The target is a chagasin domain-containing protein of the proteinase inhibitor I42 family, from Bacteroidota.

Target sequence: MKSITSVFVLALFMMTSVSQVQGQSNNDKRNSDKITSQSIANYRLFSTEIINTFIKLNTQNGLLWQVQIDIEDERRYETFINTLPLVENENEVTDRFTLHGTYNIYTFILLDQIDGRMWQVYWSDKPEERDIILIK

Starting binder sequence: SIYTPLQQDIIVDSLMALARRLVKREAEENGGPLTPEEVAELADRMAAAVEDEEVREEFLARRAAQ

Modelled complex:
């Protein structure tokens, strides 16, 4: 007595599995391509002319840090240049803000790429000299 | 906290310097000194960006002590 039920179950399973696999693969590829071709960087790191100093940017809201690297633990840290979001939470967009260097090695331009506002950004070994200043 | 006490002091000193500058700027825009309540509110807004709990708490404590 041969089981015909087993043959039907296997055939249905294979057809269902093939459809699901193909749909998932196409969907995953498109999502991955969109993510790769679009900005996904909530944070970006920018070099300064000083080999051990970088500027970290939250691209969504304009928060800024001065980052020190070193082989010595006590010389590795990040300090703030800007702690106040420059847009409301509901208006945060990945890569809304970017930085551009200037001829002054201690200064960058922060650009809001949506509304066009700009700030002079000052970094320094001296905390009192760190700031952002709206250009207007 | 991922920072040693020395690193925490460096970061908090930087936050204190930034807070002094922001209070001065706000007072100039406001046409006069900020109230203690306005100064505390500004420190709370700054502290919201600070992820490290020990740094955040020390910053707020120093601001309250003025």
């Amino acid at each position: 007595m041969k089981s015909i039920t087993s043959v039907f179950v296997l055939a249905l399973f294979m057809m269902t599995s093939v459809s699901q696999v193909q749909g998932q693969s196409n969907n995953d590829k498109r999502n991955s391509d969109k993510i790769t071709s679009q900005s996904i960087a909530n944070y970006r790191l920018f070099s300064t002319e000083i080999i051990n100093t970088f500027i970290k940017l939250n691209t969504q809201n304009g928060l800024l840090w001065q980052v020190q690297i070193d082989i010595e633990d006590e010389r590795r840290y990040e300090t703030f240049i800007n702690t106040l979001p420059l847009v409301e939470n509901e208006n945060e967009v990945t890569d809304r803000f970017t930085l551009h260097g200037t001829y002054n090695i201690y200064t960058f331009i922060l650009l809001d790429q949506i509304d066009g506002r700009m700030w002079q950004v000052y970094w320094s070994d001296k905390p009192e000299e760190r700031d952002i200043i709206l250009i207007k | 906290s991922i920072y040693t006490p020395l690193q925490q002091d460096i970061i908090v000193d930087s936050l204190m310097a930034l807070a002094r500058r922001l209070v001065k700027r706000e007072a100039e825009e406001n046409g006069g000194p900020l109230t203690p309540e306005e100064v505390a509110e500004l420190a709370d807004r700054m502290a919201a960006a600070v992820e490290d709990e020990e740094v955040r708490e020390e910053f707020l404590a120093r601001r309250a002590a003025q």

All structures here are computed, so every effect on binding is a prediction rather than a measurement.

Q: Is the pair of swaps I11V and R25I likely to harm binding?

A: Yes, the predicted loss is large against the starting design, our baseline. In the binder's first helix, I11 rests against target Y77, whereas the shorter valine meets F80 instead. Binder R25 forms a salt bridge with target D131, which uncharged isoleucine only grazes. Either change could contribute, and neither is kept.

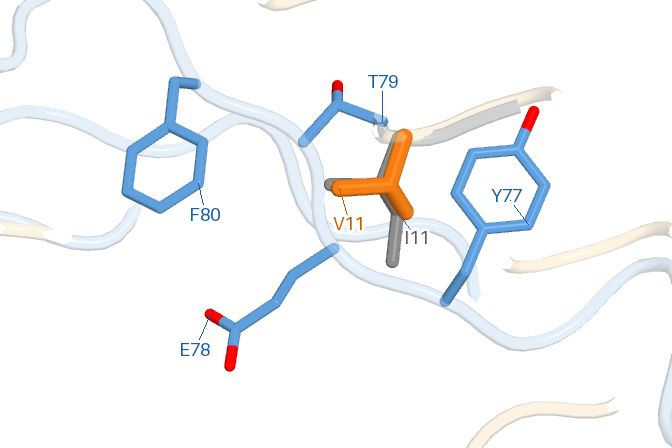
I11V beside target Y77, E78, T79 and F80, with the old side chain gray, the new one orange and target residues blue, as in all close-ups. Throughout, dashed lines are the polar contacts of just the one model drawn; the text counts only contacts that most of the models share.

Q: Suppose we can only afford variants that improve binding. Does S14P qualify?

A: It doesn't; predicted binding falls sharply. Binder S14, in the middle of the first helix, lies against target T79 and hydrogen-bonds to R130. With proline, the binder cannot be placed reliably. Proline lacks the hydroxyl and tends to bend helices, and either could explain this.

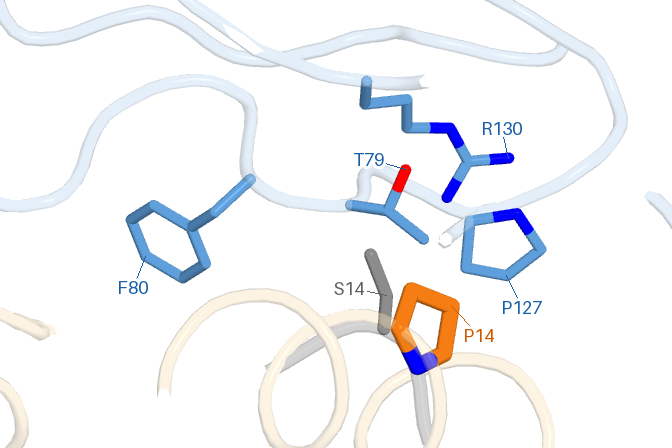
S14P overlaid on the baseline pose, near target T79, F80, P127 and R130.

Q: Would a variant with I10T and R21Y be preferred over the baseline?

A: No, the baseline is predicted to bind far better. Binder I10 gives target Y77 a hydrophobic partner, while binder R21 hydrogen-bonds to the backbone of target E128 and R130 and pairs with D131. Threonine is smaller and more polar, and tyrosine has no positive charge. The variant's position is too uncertain to tell which matters.

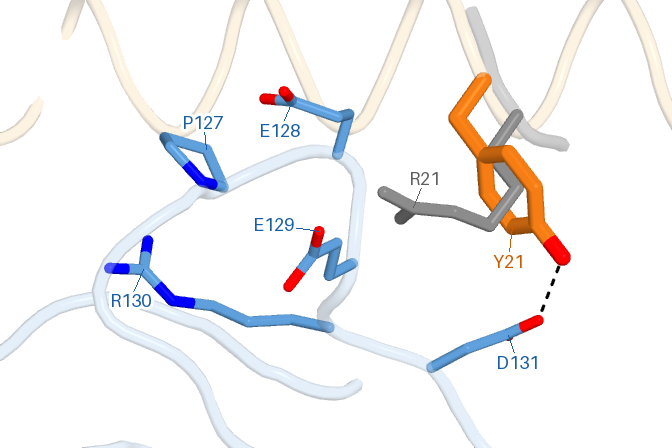
R21Y with the target stretch from P127 to D131.

Q: Does R20K favour binding or disfavour it?

A: Neither, by the prediction. Position 20 is on the binder's first helix, but neither arginine nor lysine makes lasting contact with the target. Keeping the charge at such a site plausibly changes little. The baseline stays.

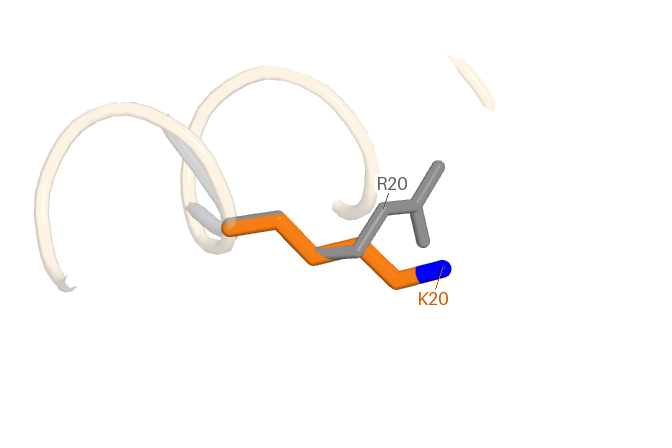
R20K, with the old binder overlaid on the new pose and no target residue close enough to draw.

Q: Are Q7Y and L18A together likely to be harmful?

A: Yes, they are expected to be very harmful. Binder Q7 hydrogen-bonds to the backbone of target D73 and R76, in a loop, and binder L18 leans on target T83. A bulky ring cannot copy glutamine's amide, and alanine has little reach. No dependable binding arrangement emerges, so their effects cannot be separated.

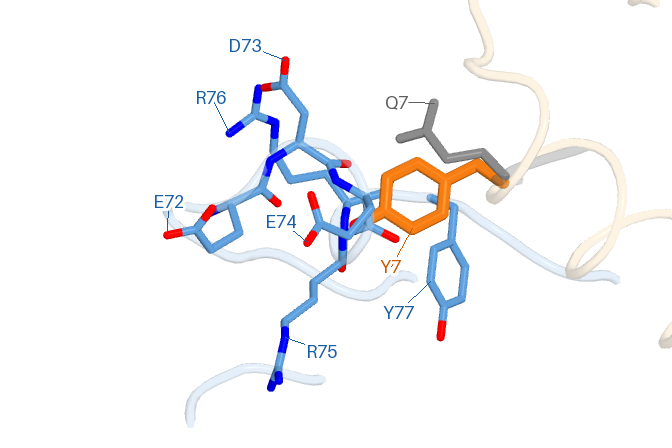
Q7Y overlaid on the baseline pose, beside target E72 through Y77.

Q: If only improvements are worth making, does I11V alone qualify?

A: It doesn't; predicted binding goes down, though less than when R25I accompanies it. The binder loses its contact from position 11 to target Y77, and valine merely brushes E78, T79 and F80. Isoleucine's extra carbon appears to be needed to reach across to this surface.

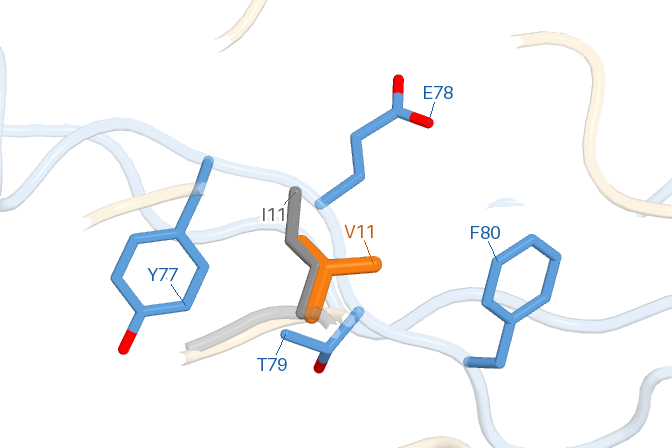
I11V with target Y77, E78, T79 and F80.

Q: Would the R21L and L22K variant be the better choice for engaging the target?

A: No; the two designs are predicted to bind about equally, so the baseline stays. Binder L21 still touches target D131 but gives up arginine's salt bridge and backbone hydrogen bonds. Binder K22 lies against target L84 as leucine does, presumably using its hydrocarbon stem. New contacts from binder I11 and S14 to target F80, and from L18 to target I81, may compensate. R21's polar bonds are apparently dispensable in this setting.

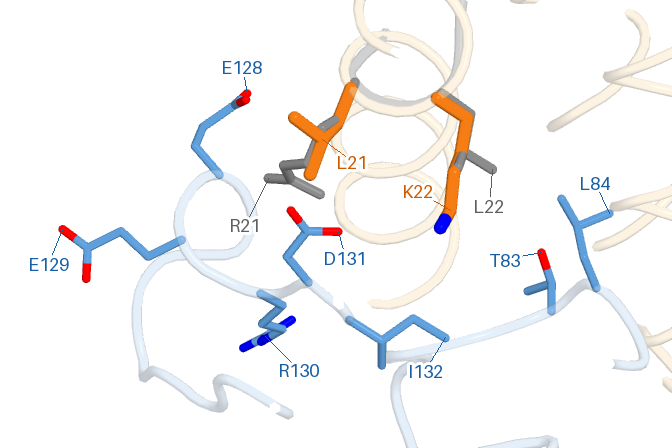
R21L and L22K near target T83, L84 and E128 through I132.

Q: Does R25Q help binding or hinder it?

A: It hinders it greatly, according to the prediction. Glutamine is shorter and neutral, and the binder's salt bridge from position 25 to target D131 disappears with no lasting contact in its place. As the only swap, it points to the value of a positive charge here, which also fits the earlier result with R25I.

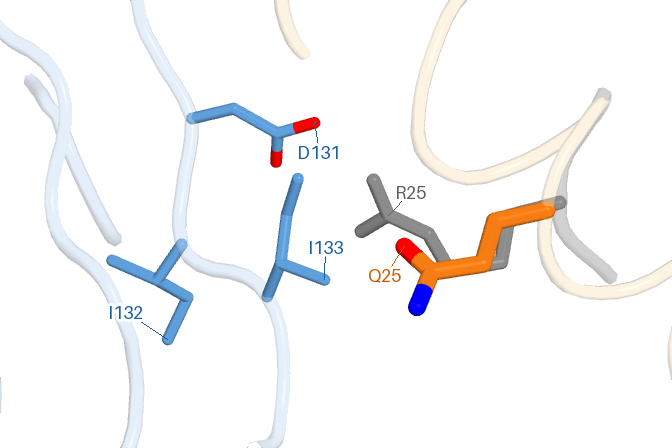
R25Q near target D131, I132 and I133.

Q: Is combining L15A with L18A likely to harm binding?

A: Yes, the computed drop is large. Binder A15 still touches target F80, but A18 hardly reaches T83. Binder I11 and S14 gain contacts with F80, which do not rescue the design. Trimming both leucines probably leaves too little side chain against the target, though each one's share is unknown.

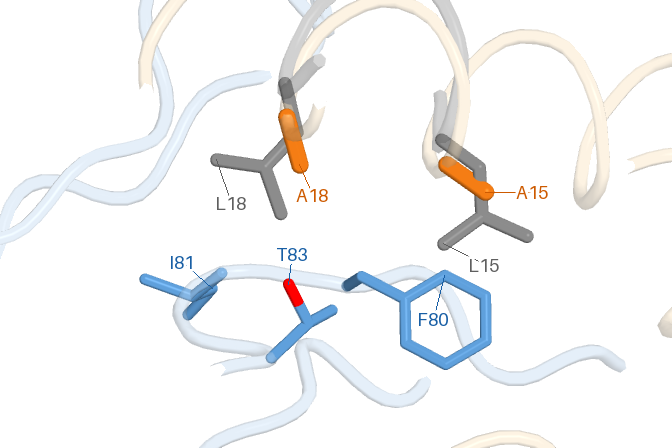
L15A and L18A facing target F80, I81 and T83.

Q: With room in the budget only for gains, do L6F and L18E qualify?

A: They do; predicted binding goes up, and this becomes the baseline. Near the start of the first helix, binder F6 rests on target E74 just as leucine does. Binder E18 keeps the contact with target T83, adds N82, and hydrogen-bonds to both the side chain and backbone of T83. Binder I11 also gains target F80, while R21 stops pressing against E128. A carboxylate suits the hydrogen-bond donors of this polar loop, an appealing explanation, but neither swap is tested alone.

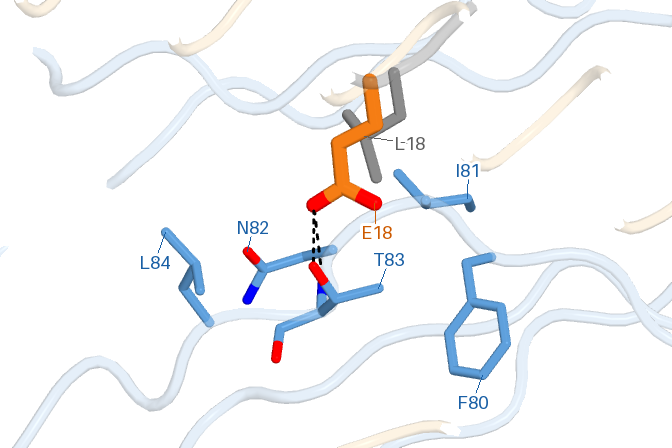
L18E beside target F80 through L84.

Q: Would adding L22F and R45F be preferred over the new baseline?

A: No, the baseline is expected to bind much better. Binder L22, on the first helix, and R45, on the second, both touch target L84. With phenylalanine at each, the model finds no convincing placement. Two rigid rings may crowd this shared spot.

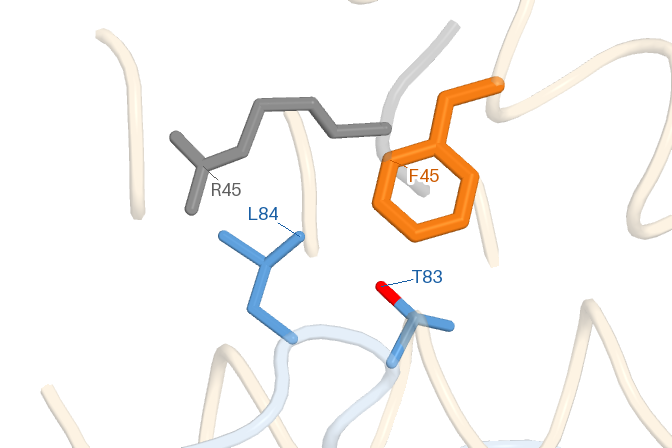
R45F overlaid on the baseline pose, near target T83 and L84.

Q: Does S14Q favour or disfavour binding?

A: The prediction strongly disfavours it. In this baseline, binder S14 sits against target T79 and hydrogen-bonds to R130 and the backbone of F80. Glutamine can also form hydrogen bonds, yet the complex becomes uncertain. Being polar is apparently not enough, and the longer chain may not fit.

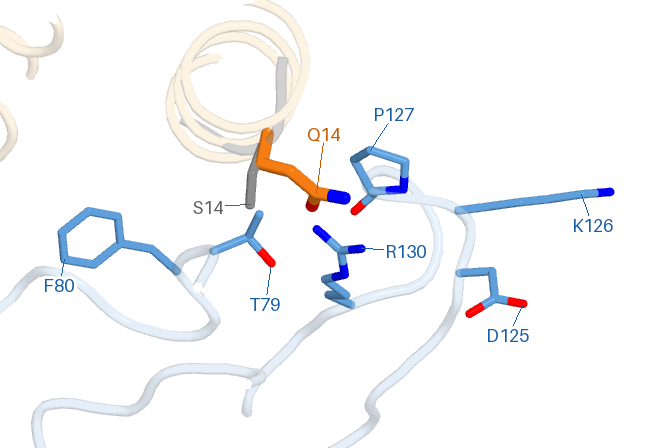
S14Q overlaid on the baseline pose, among target T79, F80, D125, K126, P127 and R130.

Q: Are P5E and R63L likely to damage binding?

A: Yes, the predicted damage is severe. Neither binder position, 5 in the first helix or 63 in the third, holds on to the target before or after. Elsewhere, binder T4 loses its hydrogen bond and packing with target E74, and I11 loses F80. Removing proline might reshape the helix's start, but direct contacts at the swapped sites do not explain the result.

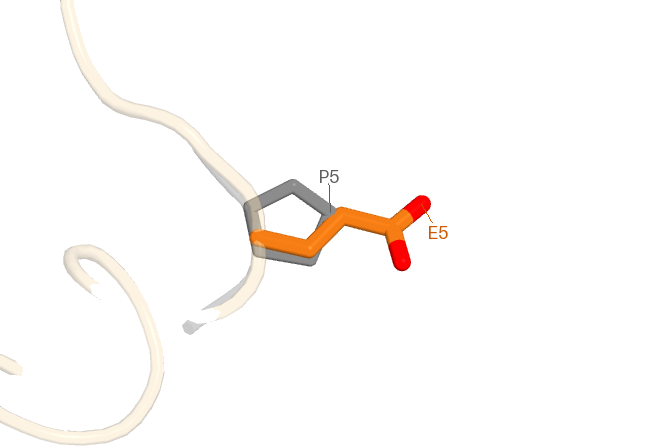
P5E, with no target residue near enough to draw.

Q: If we keep only what improves binding, do L42K and A49L make the cut?

A: They don't; computed binding drops steeply. On the binder's second helix, L42 only skims target L84, and A49 sits against T83. The variant has no trustworthy fit. Leucine may be too large for alanine's space, or lysine may be a poor neighbour for hydrophobic L84.

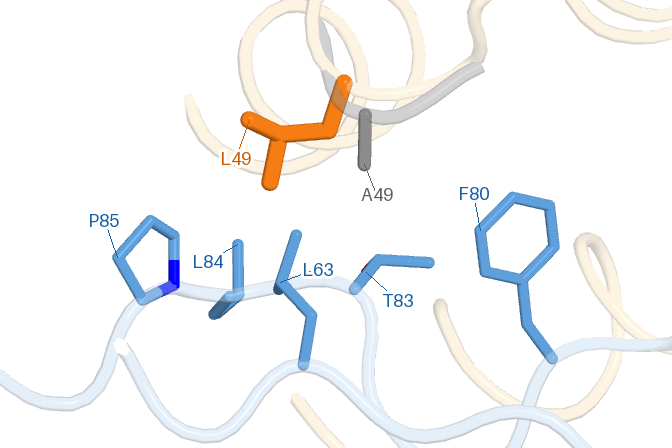
A49L overlaid on the baseline pose, near target L63, F80, T83, L84 and P85.

Q: Would Q7E with R45W be preferred for engaging the target?

A: No, the prediction puts the baseline far ahead. Glutamate at binder position 7 loses the amide that can donate hydrogen bonds to the backbone of target D73 and R76, and brings negative charge near D73 and E74. Tryptophan at binder position 45 puts a broad ring where arginine touches target L84. Either could be why the model cannot settle on a complex.

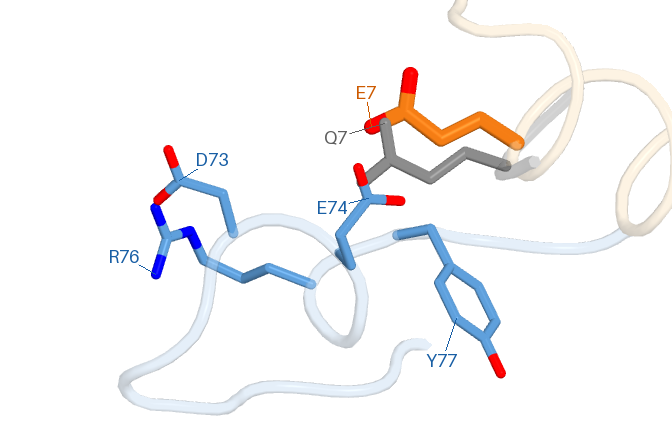
Q7E overlaid on the baseline pose, beside target D73, E74, R76 and Y77.

Q: Do D13A and L15R favour binding or disfavour it?

A: They are predicted to disfavour it heavily, and the binder's placement becomes doubtful. Binder D13 has only a glancing contact with target P127, whereas L15 lies against the ring of target F80. Putting a charge into that hydrophobic contact seems the likelier cause, though the pair cannot establish it.

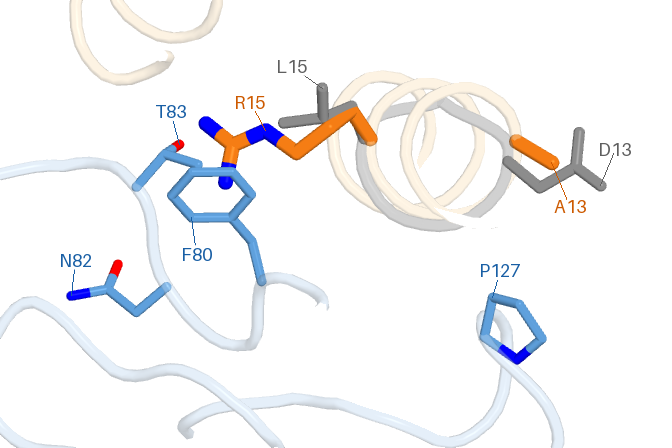
L15R and D13A overlaid on the baseline pose, near target F80, N82, T83 and P127.

Q: Is S14V likely to be harmful?

A: Yes, a large loss is predicted, with no reliable bound arrangement. Valine is modest in size, but it is branched and has no hydroxyl to reproduce binder S14's hydrogen bonds to target F80 and R130. Taken with proline and glutamine, this suggests the site needs a side chain both small and polar.

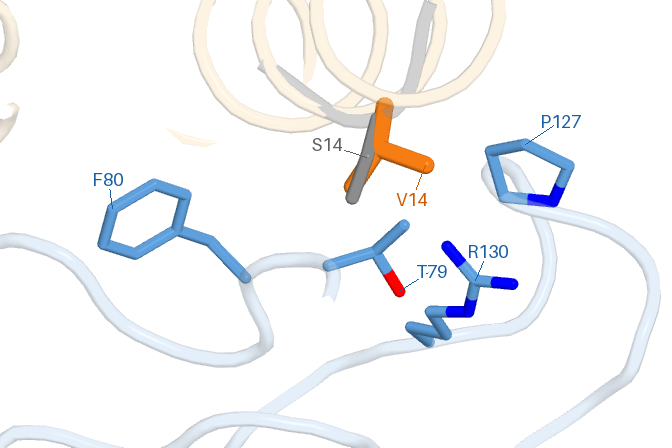
S14V overlaid on the baseline pose, near target T79, F80, P127 and R130.

Q: On a budget reserved for stronger binders, do T4K and S14H qualify?

A: They don't; predicted binding is much weaker, and the model is unsure where the binder sits. Binder T4, in the loop before the first helix, touches and hydrogen-bonds to target E74. Lysine could in principle pair with that acid, but histidine also puts a ring into serine's close fit against target T79. The result matches the other swaps at 14 and says little about T4K itself.

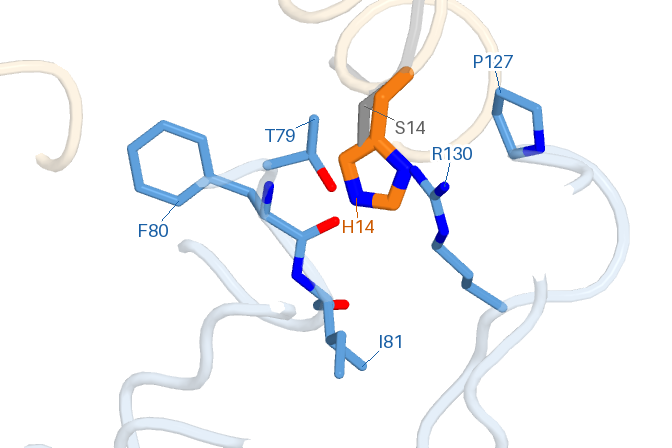
S14H overlaid on the baseline pose, among target T79, F80, I81, P127 and R130.

Q: Would R45M be preferred over the baseline?

A: Yes, it is predicted to bind better, and the swap is kept. Binder M45 retains the contact with target L84 and adds target F8. Binder I11 regains target Y77, while S14 loses its hydrogen bond to target R130 and M46 leaves target T83. Uncharged, flexible methionine plausibly suits this hydrophobic patch better than arginine. Phenylalanine and tryptophan may be too rigid or bulky here, though both appear only alongside other swaps.

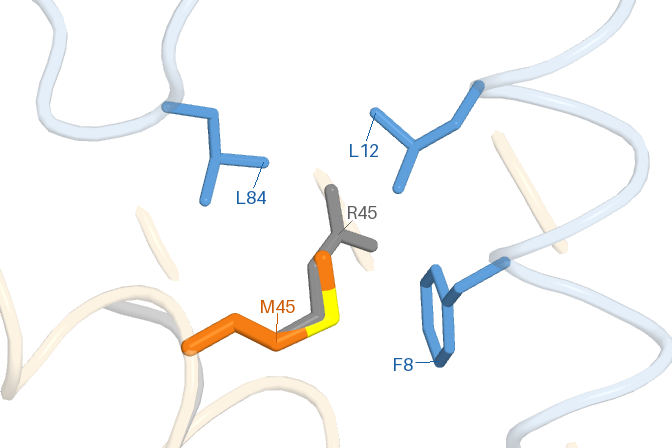
R45M near target F8, L12 and L84, with the old binder overlaid on the new pose.

The best design overall carries L6F, L18E and R45M. It is predicted to bind far better than the starting design, and its interface is modelled with confidence.

Final binder sequence: SIYTPFQQDIIVDSLMAEARRLVKREAEENGGPLTPEEVAELADMMAAAVEDEEVREEFLARRAAQ

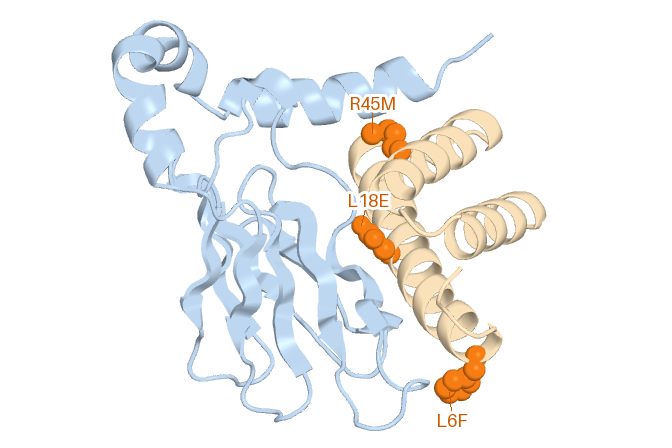
The whole final complex, with the target pale blue, the binder pale orange and the side chains that differ from the start as orange spheres.

For this target, the predictions favour a first helix that matches hydrophobic and polar patches in turn. Binder Y3, I10, I11, L15 and V50 cover target Y77 and F80, with isoleucine preferred to valine at 11. Serine at 14 fits against target T79 and bonds to the F80 backbone, and arginine at 25 pairs with target D131. Single swaps support all three of these choices.

Paired swaps give weaker support for glutamine at binder position 7, bonding to the target's D73 to R76 loop, and for F6 together with an E18 that bonds to target T83. Binder R21 and L22 seem more negotiable, since leucine and lysine together do about as well. On the second helix, the predictions favour flexible, hydrophobic methionine at 45 against target F8 and L84.

They argue against proline or larger side chains at binder position 14, a shorter one at 11, and losing the charge at 25. More tentatively, they discourage trimming both 15 and 18 to alanine, placing a charge at 15, and adding bulk at 45 or 49. Even swaps at positions that never hold the target can carry a large predicted cost.